# Designing a nanobody against ribosomal protein uS19

Target, small ribosomal subunit protein uS19: MPRSIKKGPFVDNHLIKKVEKAVAGNDKRPIKTWSRRSMIVPEMVGLTIAVHNGRLHVPVYVTENMVGYKLGEFAATRTFRGHSGDRKAKGAEESKASE

Starting nanobody, numbered sequentially along the chain: QVQLQESGGGLVQAGGSLRLSCAASGNIFNIVLTGWYRQAPGKERELVAGILSSGSTNYADSVKGRFTISRDNAKNTVYLQMNSLKPEDTAVYYCAVLQRSPTRPSEYYIYWGQGTQVTVSS

Predicted complex (target, then binder):
């Protein structure tokens, strides 16, 4: 049954409200969240979202090329396997995009 | 409403190529991202490639250098050129469109195609 189904992307309501407040108030302070499943939407670009990875909140500076991915993809969960060996987890922000 | 029509899937030998197409119709204004997601059996759906309204592109690491996303604005069509295909690329590929609401600018809609099967045999 072919059709395009209209749905809002999943963004946790608590998170989107914090994002809206930060944008309206031009507040650049990091936003803490546990919502690893939330899709990155354009309002988040330019903000820092600290995403919990099961141990700590990992700061993620959101860039345009992250739109469409889930926040959790930029906050690795399993191991602290070397920021030096996998620096793209937060500093590169290009691990899921090409330039 | 946005309607998405995918085409171009099929069976191909490893090392081969396929080109997927996604034609969008209906209310196609305010599109912020058009992308291709894929879902293999037993796995979660993952973004493979996306193109933003700015023209910027993004790719999953597993396909970078092999897949190319492009857009024909005159036809409202996005293509995924898949080269050097591997058996692990076997999945259902879904076109998706993220649209900002024209009447409520803080709201978004996402539309999904039906999906097209890509099977890469060794």
């Amino acid at each position: 049954m072919p059709r395009s189904i209209k749905k809002g992307p999943f963004v946790d309501n608590h998170l989107i409200k914090k994002v809206e407040k930060a944008v309206a108030g031009n507040d650049k302070r990091p936003i803490k969240t546990w919502s690893r499943r939330s899709m990155i939407v354009p309002e988040m670009v330019g903000l820092t979202i600290a995403v919990h990875n099961g141990r700590l909140h990992v700061p993620v500076y959101v860039t345009e090329n992250m739109v469409g991915y889930k926040l959790g993809e930029f906050a690795a969960t399993r191991t602290f396997r070397g920021h030096s060996g996998d620096r793209k987890a937060k500093g590169a922000e290009e691990s899921k995009a090409s330039e | 409403q946005v309607q998405l029509q995918e085409s171009g899937g099929g069976l191909v030998q490893a090392g081969g190529s396929l080109r997927l197409s996604c034609a969008a119709s209906g209310n196609i204004f305010n599109i912020v991202l058009t992308g291709w997601y894929r879902q293999a059996p037993g796995k979660e759906r993952e973004l493979v490639a996306g193109i933003l309204s700015s023209g910027s592109t993004n790719y999953a690491d597993s396909v970078k250098g092999r897949f190319t996303i492009s857009r024909d604005n005159a036809k409202n069509t996005v293509y995924l050129q898949m080269n050097s295909l591997k058996p692990e690329d076997t999945a259902v590929y879904y076109c998706a469109v993220l649209q900002r609401s024209p009447t409520r600018p803080s709201e978004y809609y996402i539309y999904w195609g039906q999906g097209t099967q890509v099977t890469v045999s060794s």

Every binding outcome here is inferred from computed structures, and nothing is measured.

## Mutant 1

Problem: Classify the predicted effect of R100N, Y109W and I110A on affinity: enhancing, neutral or detrimental?

Solution: Detrimental. In the parent, the best design so far, CDR3's R100 forms a salt bridge with target E43, Y109 rests against target K6, and I110 against target K7, P9 and M39. Losing charge and nonpolar bulk may hurt, but the mutant cannot be placed reliably, so the cause is uncertain.

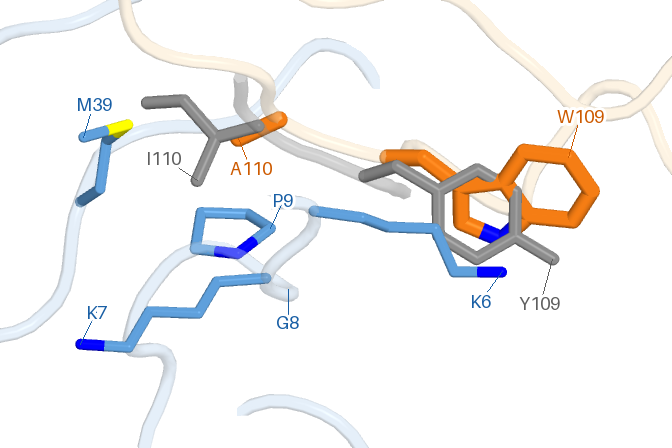
I110A and Y109W overlaid on the parent's pose near target K6, K7, P9 and M39, with old side chains gray, new ones orange and target residues blue. These views use one predicted model apiece and draw its polar contacts as dashes; the description keeps to bonds found in a majority of the models.

## Mutant 2

Problem: Assess whether L33Q, T57Y and L98S damage predicted binding.

Solution: They do, severely. The parent's L33 (CDR1) grazes target V67 and G68, T57 (CDR2) has no lasting contact, and L98 (CDR3) lies against target P9. Polar replacements for the leucines may suit these nonpolar surfaces poorly, though no trustworthy pose emerges to show it.

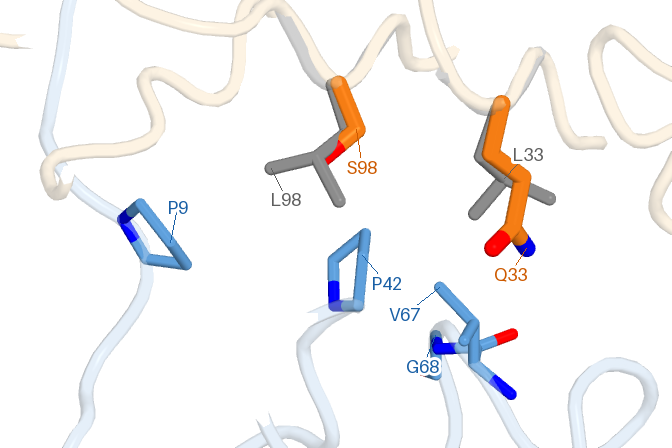
L98S and L33Q overlaid on the parent's pose near target P9, P42, V67 and G68.

## Mutant 3

Problem: Would T57A be preferred over the parent for engaging the target?

Solution: No; predicted binding is about equal. Neither side chain holds the target, which probably explains the tolerance. Elsewhere, the binder's Y59 backbone gains a hydrogen bond to target Y69, while its Q114 leaves target P2.

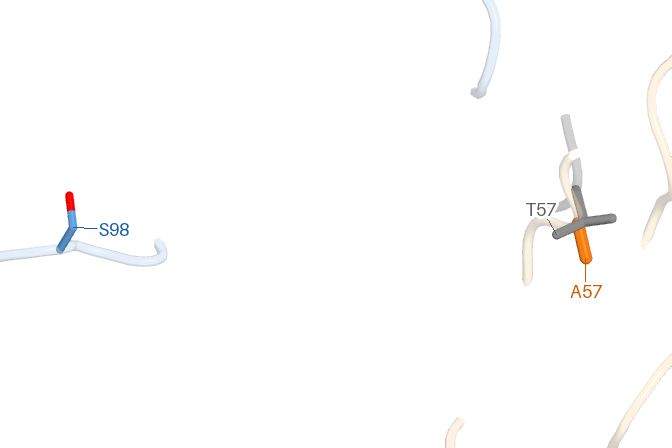
T57A with target S98.

## Mutant 4

Problem: Do N58L, Y59R and Y108I give the target a stronger partner than the parent?

Solution: No, a far weaker one is predicted. In the parent's CDR2, N58 hydrogen-bonds to the target's N65 backbone and Y59 brushes target Y69. CDR3's Y108 covers target P9, V41 and P42 and hydrogen-bonds to E43. Leucine and isoleucine cannot make those side-chain bonds, but without a dependable pose no single edit can be blamed.

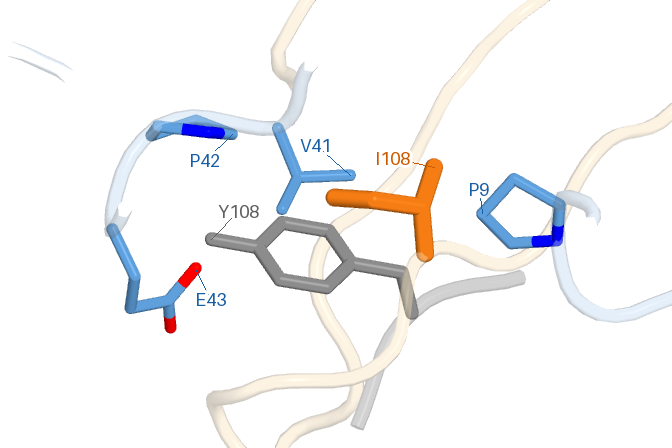
Y108I overlaid on the parent's pose near target P9, V41, P42 and E43.

## Mutant 5

Problem: Explain whether Y59V gains or loses affinity compared with the parent.

Solution: It gains predicted affinity and becomes the parent. Both side chains only skim target Y69, so local contacts do not explain the gain. It may be indirect: the binder's V2 backbone now hydrogen-bonds to target S4, and its framework Y37 meets target M39.

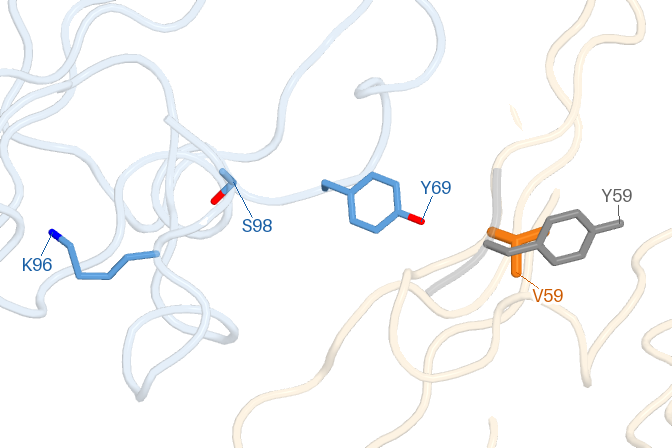
Y59V with target Y69, K96 and S98.

## Mutant 6

Problem: Classify V32D, L33F and Y109Q together: enhancing, neutral or detrimental to affinity?

Solution: Strongly enhancing in the prediction, and all three join Y59V in the new parent. Where L33 only grazed target V67 and G68, F33 sits against both and reaches M39, plausibly because a broad ring covers this nonpolar patch better. D32 loosens contact with target P42, and Q109 gives up target K6.

The binder also shifts: its Y37 moves from target M39 to P9, and its S56 and N58 gain hydrogen bonds to target E64. The credit cannot be divided among the edits.

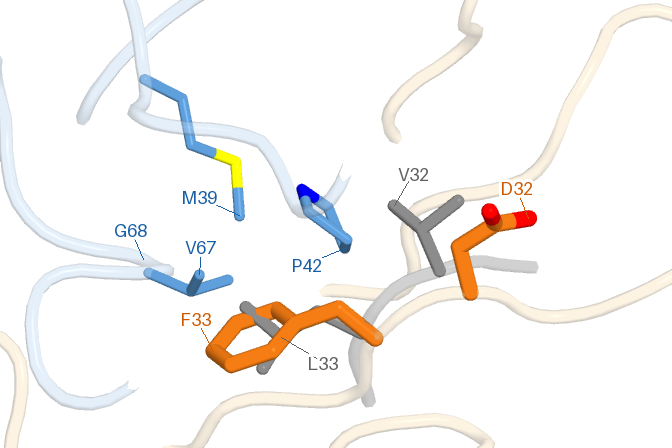
L33F and V32D near target M39, P42, V67 and G68, with the old binder overlaid on the new pose.

## Mutant 7

Problem: Assess whether L52Q, S106D and E107G damage binding.

Solution: They do; predicted binding suffers badly. The parent's L52 (CDR2) leans on target E64 and V67. In CDR3, S106 lightly touches target I16 and E20, and E107 meets target N13. An aspartate near target E20 could be repelled, but the mutant's placement is too uncertain to tell.

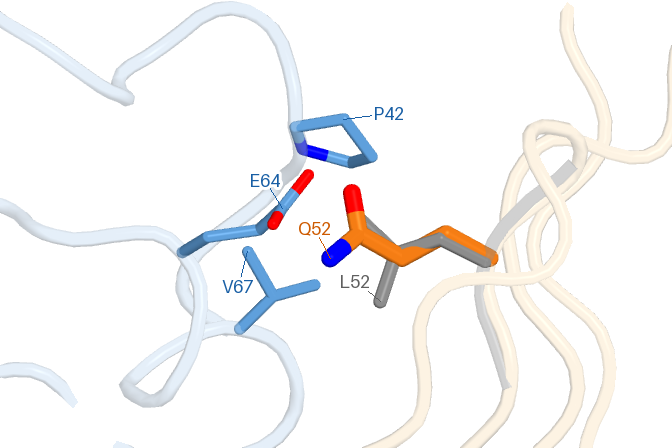
L52Q overlaid on the parent's pose near target P42, E64 and V67.

## Mutant 8

Problem: Would S56I be preferred over the parent?

Solution: No, the parent is predicted to bind far better. In CDR2, S56 hydrogen-bonds to target E64, whereas isoleucine can only press against it. The binder shifts, and its L98 loses target M39. A hydrogen-bond donor seems to suit this acidic spot better than a hydrocarbon.

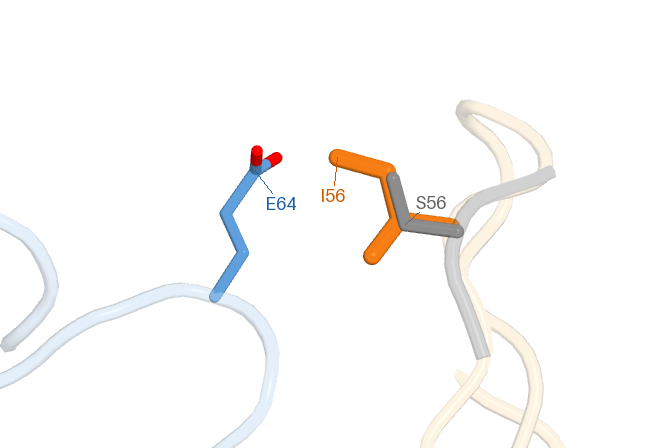
S56I beside target E64, with the old binder overlaid on the new pose.

## Mutant 9

Problem: Does V59Q give the target a stronger partner than the parent?

Solution: No, an equivalent one is predicted, so valine stays. V59 has no persistent contact in this parent, and glutamine merely brushes target Y69. The position appears too peripheral for this swap to matter.

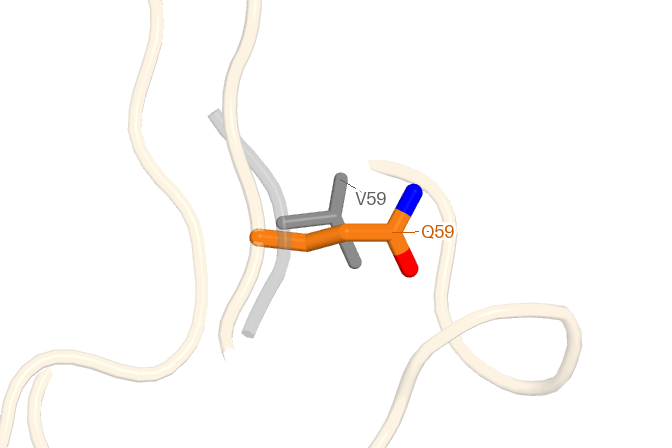
V59Q, with no target residue close enough to draw.

## Mutant 10

Problem: Explain whether L52Q alone gains or loses affinity.

Solution: Neither; predicted affinity is conserved, and leucine stays. Glutamine keeps the contact with target V67 and trades E64 for P42, so a polar side chain of similar size apparently serves. Mutant 7's loss therefore probably involves its CDR3 edits.

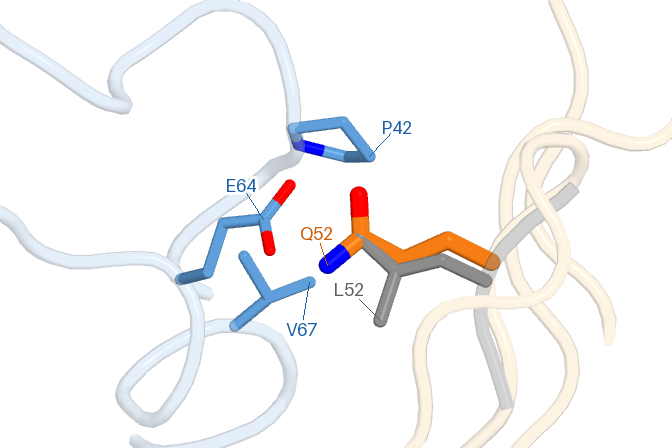
L52Q with target P42, E64 and V67.

## Mutant 11

Problem: Classify the effect of L98F, R100Q and E107D: enhancing, neutral or detrimental?

Solution: Highly detrimental to predicted affinity. F98 keeps leucine's contacts with target M39 and V41 and adds G68, while D107 moves from target N13 to I16. Neutral Q100 forfeits arginine's salt bridges to target E20 and E43. The binder shifts, and although its R104 picks up E20, its E44 loses target K70. Lost charge pairing is a plausible cause, but is not isolated here.

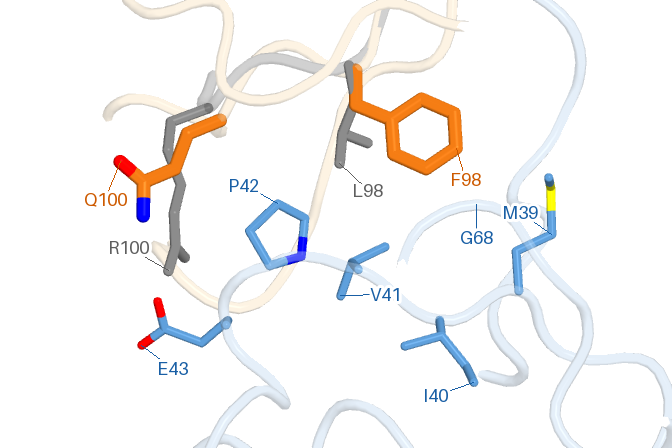
L98F and R100Q near target M39, V41, E43 and G68, with the old binder overlaid on the new pose.

## Mutant 12

Problem: Assess whether R100G damages binding.

Solution: It does; predicted binding drops sharply. Glycine loses both salt bridges, to target E20 and E43, and the binder shifts. This single edit suggests that a long, positive side chain anchors CDR3 between the two acids, though added loop flexibility may also contribute.

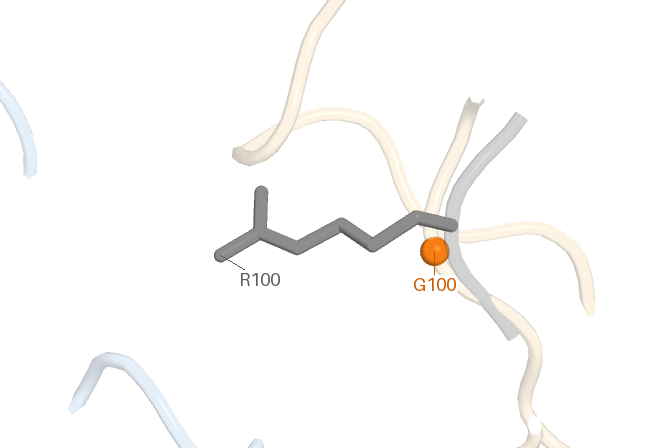
R100G, with the old binder overlaid on the new pose and no target residue close enough to draw.

## Mutant 13

Problem: Would L52G be preferred over the parent?

Solution: No, the parent is far ahead in predicted binding. Glycine loses leucine's contacts with target E64 and V67. Since glutamine is tolerated, position 52 seems to need enough bulk to reach V67 more than it needs a pure hydrocarbon.

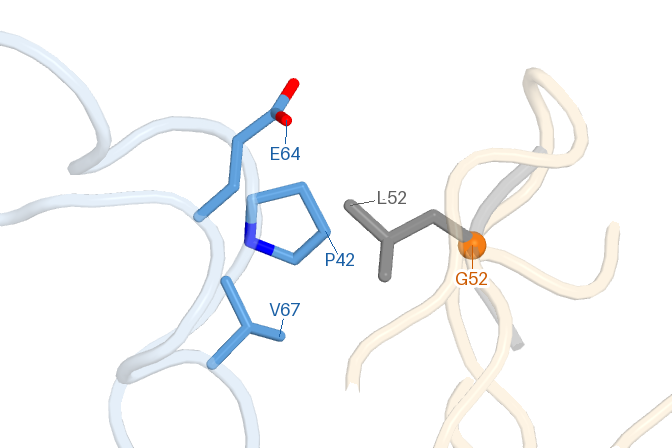
L52G with target P42, E64 and V67.

## Mutant 14

Problem: Does S106G give the target a stronger partner than the parent?

Solution: No, a much weaker one is expected. Serine grazes target I16 and E20, and glycine grazes I16 and E43, which hardly explains the drop. Glycine may loosen CDR3: the binder shifts, with its F33 leaving target M39 and its Y37 leaving target P9.

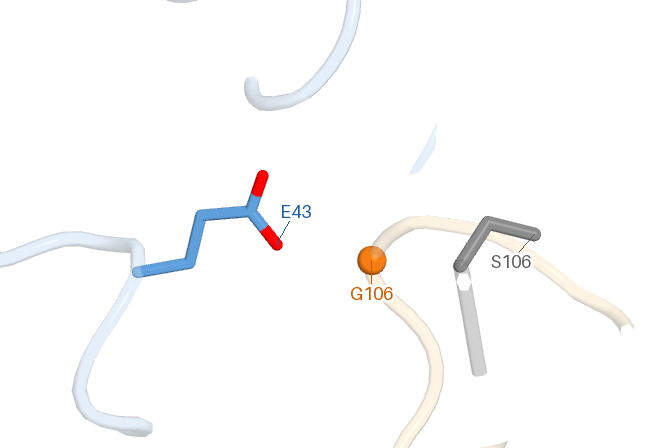
S106G near target E43, with the old binder overlaid on the new pose.

## Mutant 15

Problem: Explain whether the mutant with L98F, E107Q and I110F gains or loses affinity.

Solution: It loses much of its predicted affinity. F98 retains target M39 and V41, Q107 lets go of target N13, and F110 extends from target V11 to F10 and V41. Yet the binder's F33 and Y37 lose target M39 and P9, respectively. The new rings may crowd this surface, though neither is tested alone.

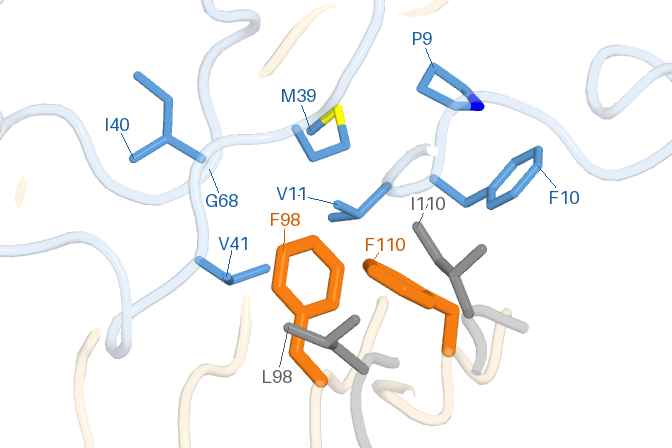
L98F and I110F with target F10, V11, M39 and V41.

## Mutant 16

Problem: Classify the effect of S56I, T103R and P105R: enhancing, neutral or detrimental?

Solution: Detrimental in the prediction. I56 again forfeits the hydrogen bond to target E64, and the binder shifts. In CDR3, position 103 still finds no stable partner, and R105 skims target E43 where proline skimmed E20. Neither arginine forms a salt bridge, so the contacts do not explain why the loss is milder than with S56I alone.

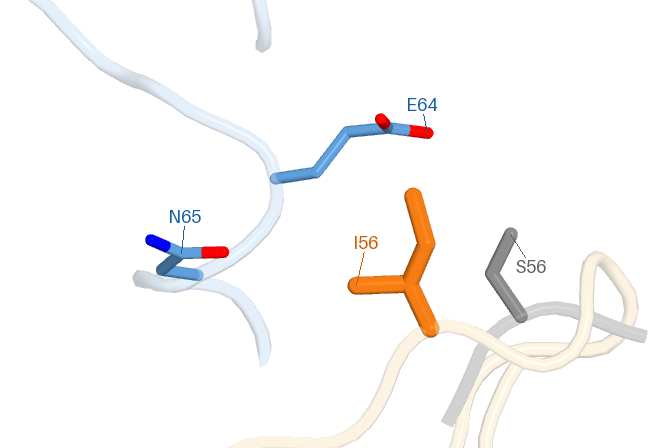
S56I with target E64 and N65.

## Mutant 17

Problem: Assess whether F33N damages binding.

Solution: It does, heavily, according to the model. Of the ring's contacts with target M39, V67 and G68, the small, polar asparagine keeps only V67. The binder shifts, and its Y108 loses target V11. This supports a role for F33 in mutant 6's gain.

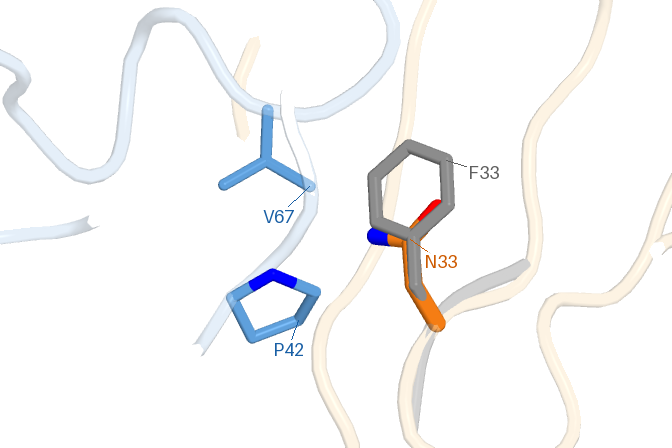
F33N near target P42 and V67, with the old binder overlaid on the new pose.

## Mutant 18

Problem: Would Y108H be preferred over the parent?

Solution: No, the parent is predicted to bind much better. Y108 lies against target V11, I16 and V41, and its backbone hydrogen-bonds to target N13. Histidine instead contacts target F10 and P42 and hydrogen-bonds to E43 as the binder shifts. Its smaller, more polar ring probably fills the original nonpolar site poorly.

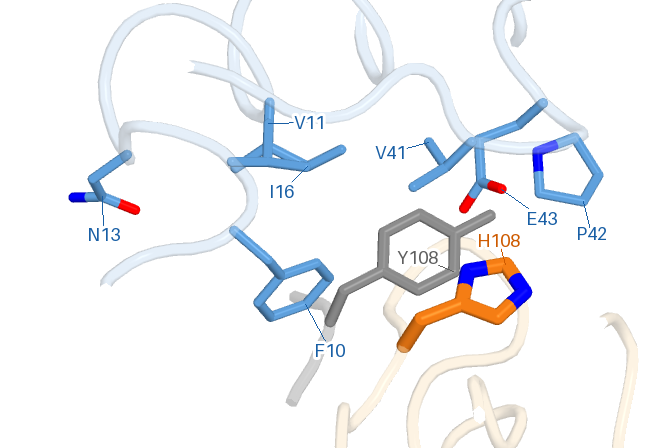
Y108H with target F10, V11, N13, I16, V41, P42 and E43.

## What uS19 wants from a binder

The best design is mutant 6, carrying V32D, L33F, Y59V and Y109Q. It is predicted to bind far better than the starting nanobody, with moderate confidence in the modelled interface.

Final sequence: QVQLQESGGGLVQAGGSLRLSCAASGNIFNIDFTGWYRQAPGKERELVAGILSSGSTNVADSVKGRFTISRDNAKNTVYLQMNSLKPEDTAVYYCAVLQRSPTRPSEYQIYWGQGTQVTVSS

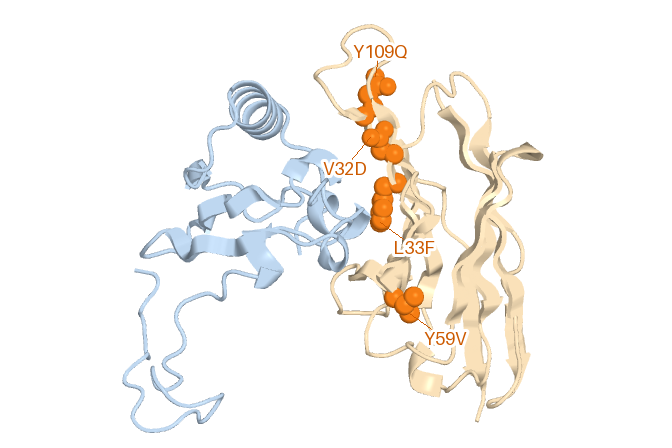
The final complex, with the target pale blue, the binder pale orange and side chains that differ from the start as orange spheres.

The predictions favor large rings on the target's nonpolar surface: the binder's F33 against M39, V67 and G68, and its Y108 against V11, I16 and V41. Binder position 52 needs enough side chain to reach target V67, and leucine or glutamine serves. The target's acids favor arginine at 100, bridging E20 and E43, and a hydrogen-bond donor such as serine at 56, facing E64.

The binder's L98 and I110 add nonpolar contact, and its N58 hydrogen-bonds to the target backbone, though none is edited alone. Its unedited framework contributes too, with Y37 and W112 against target P9, L47 against G68 and Y69, and E44 paired with K70.

The predictions disfavor glycine at 52, 100 or 106, isoleucine at 56, and smaller polar residues at 33 or 108. Most of these changes also shift the binder, so a contact gained in one place is worth weighing against those lost elsewhere.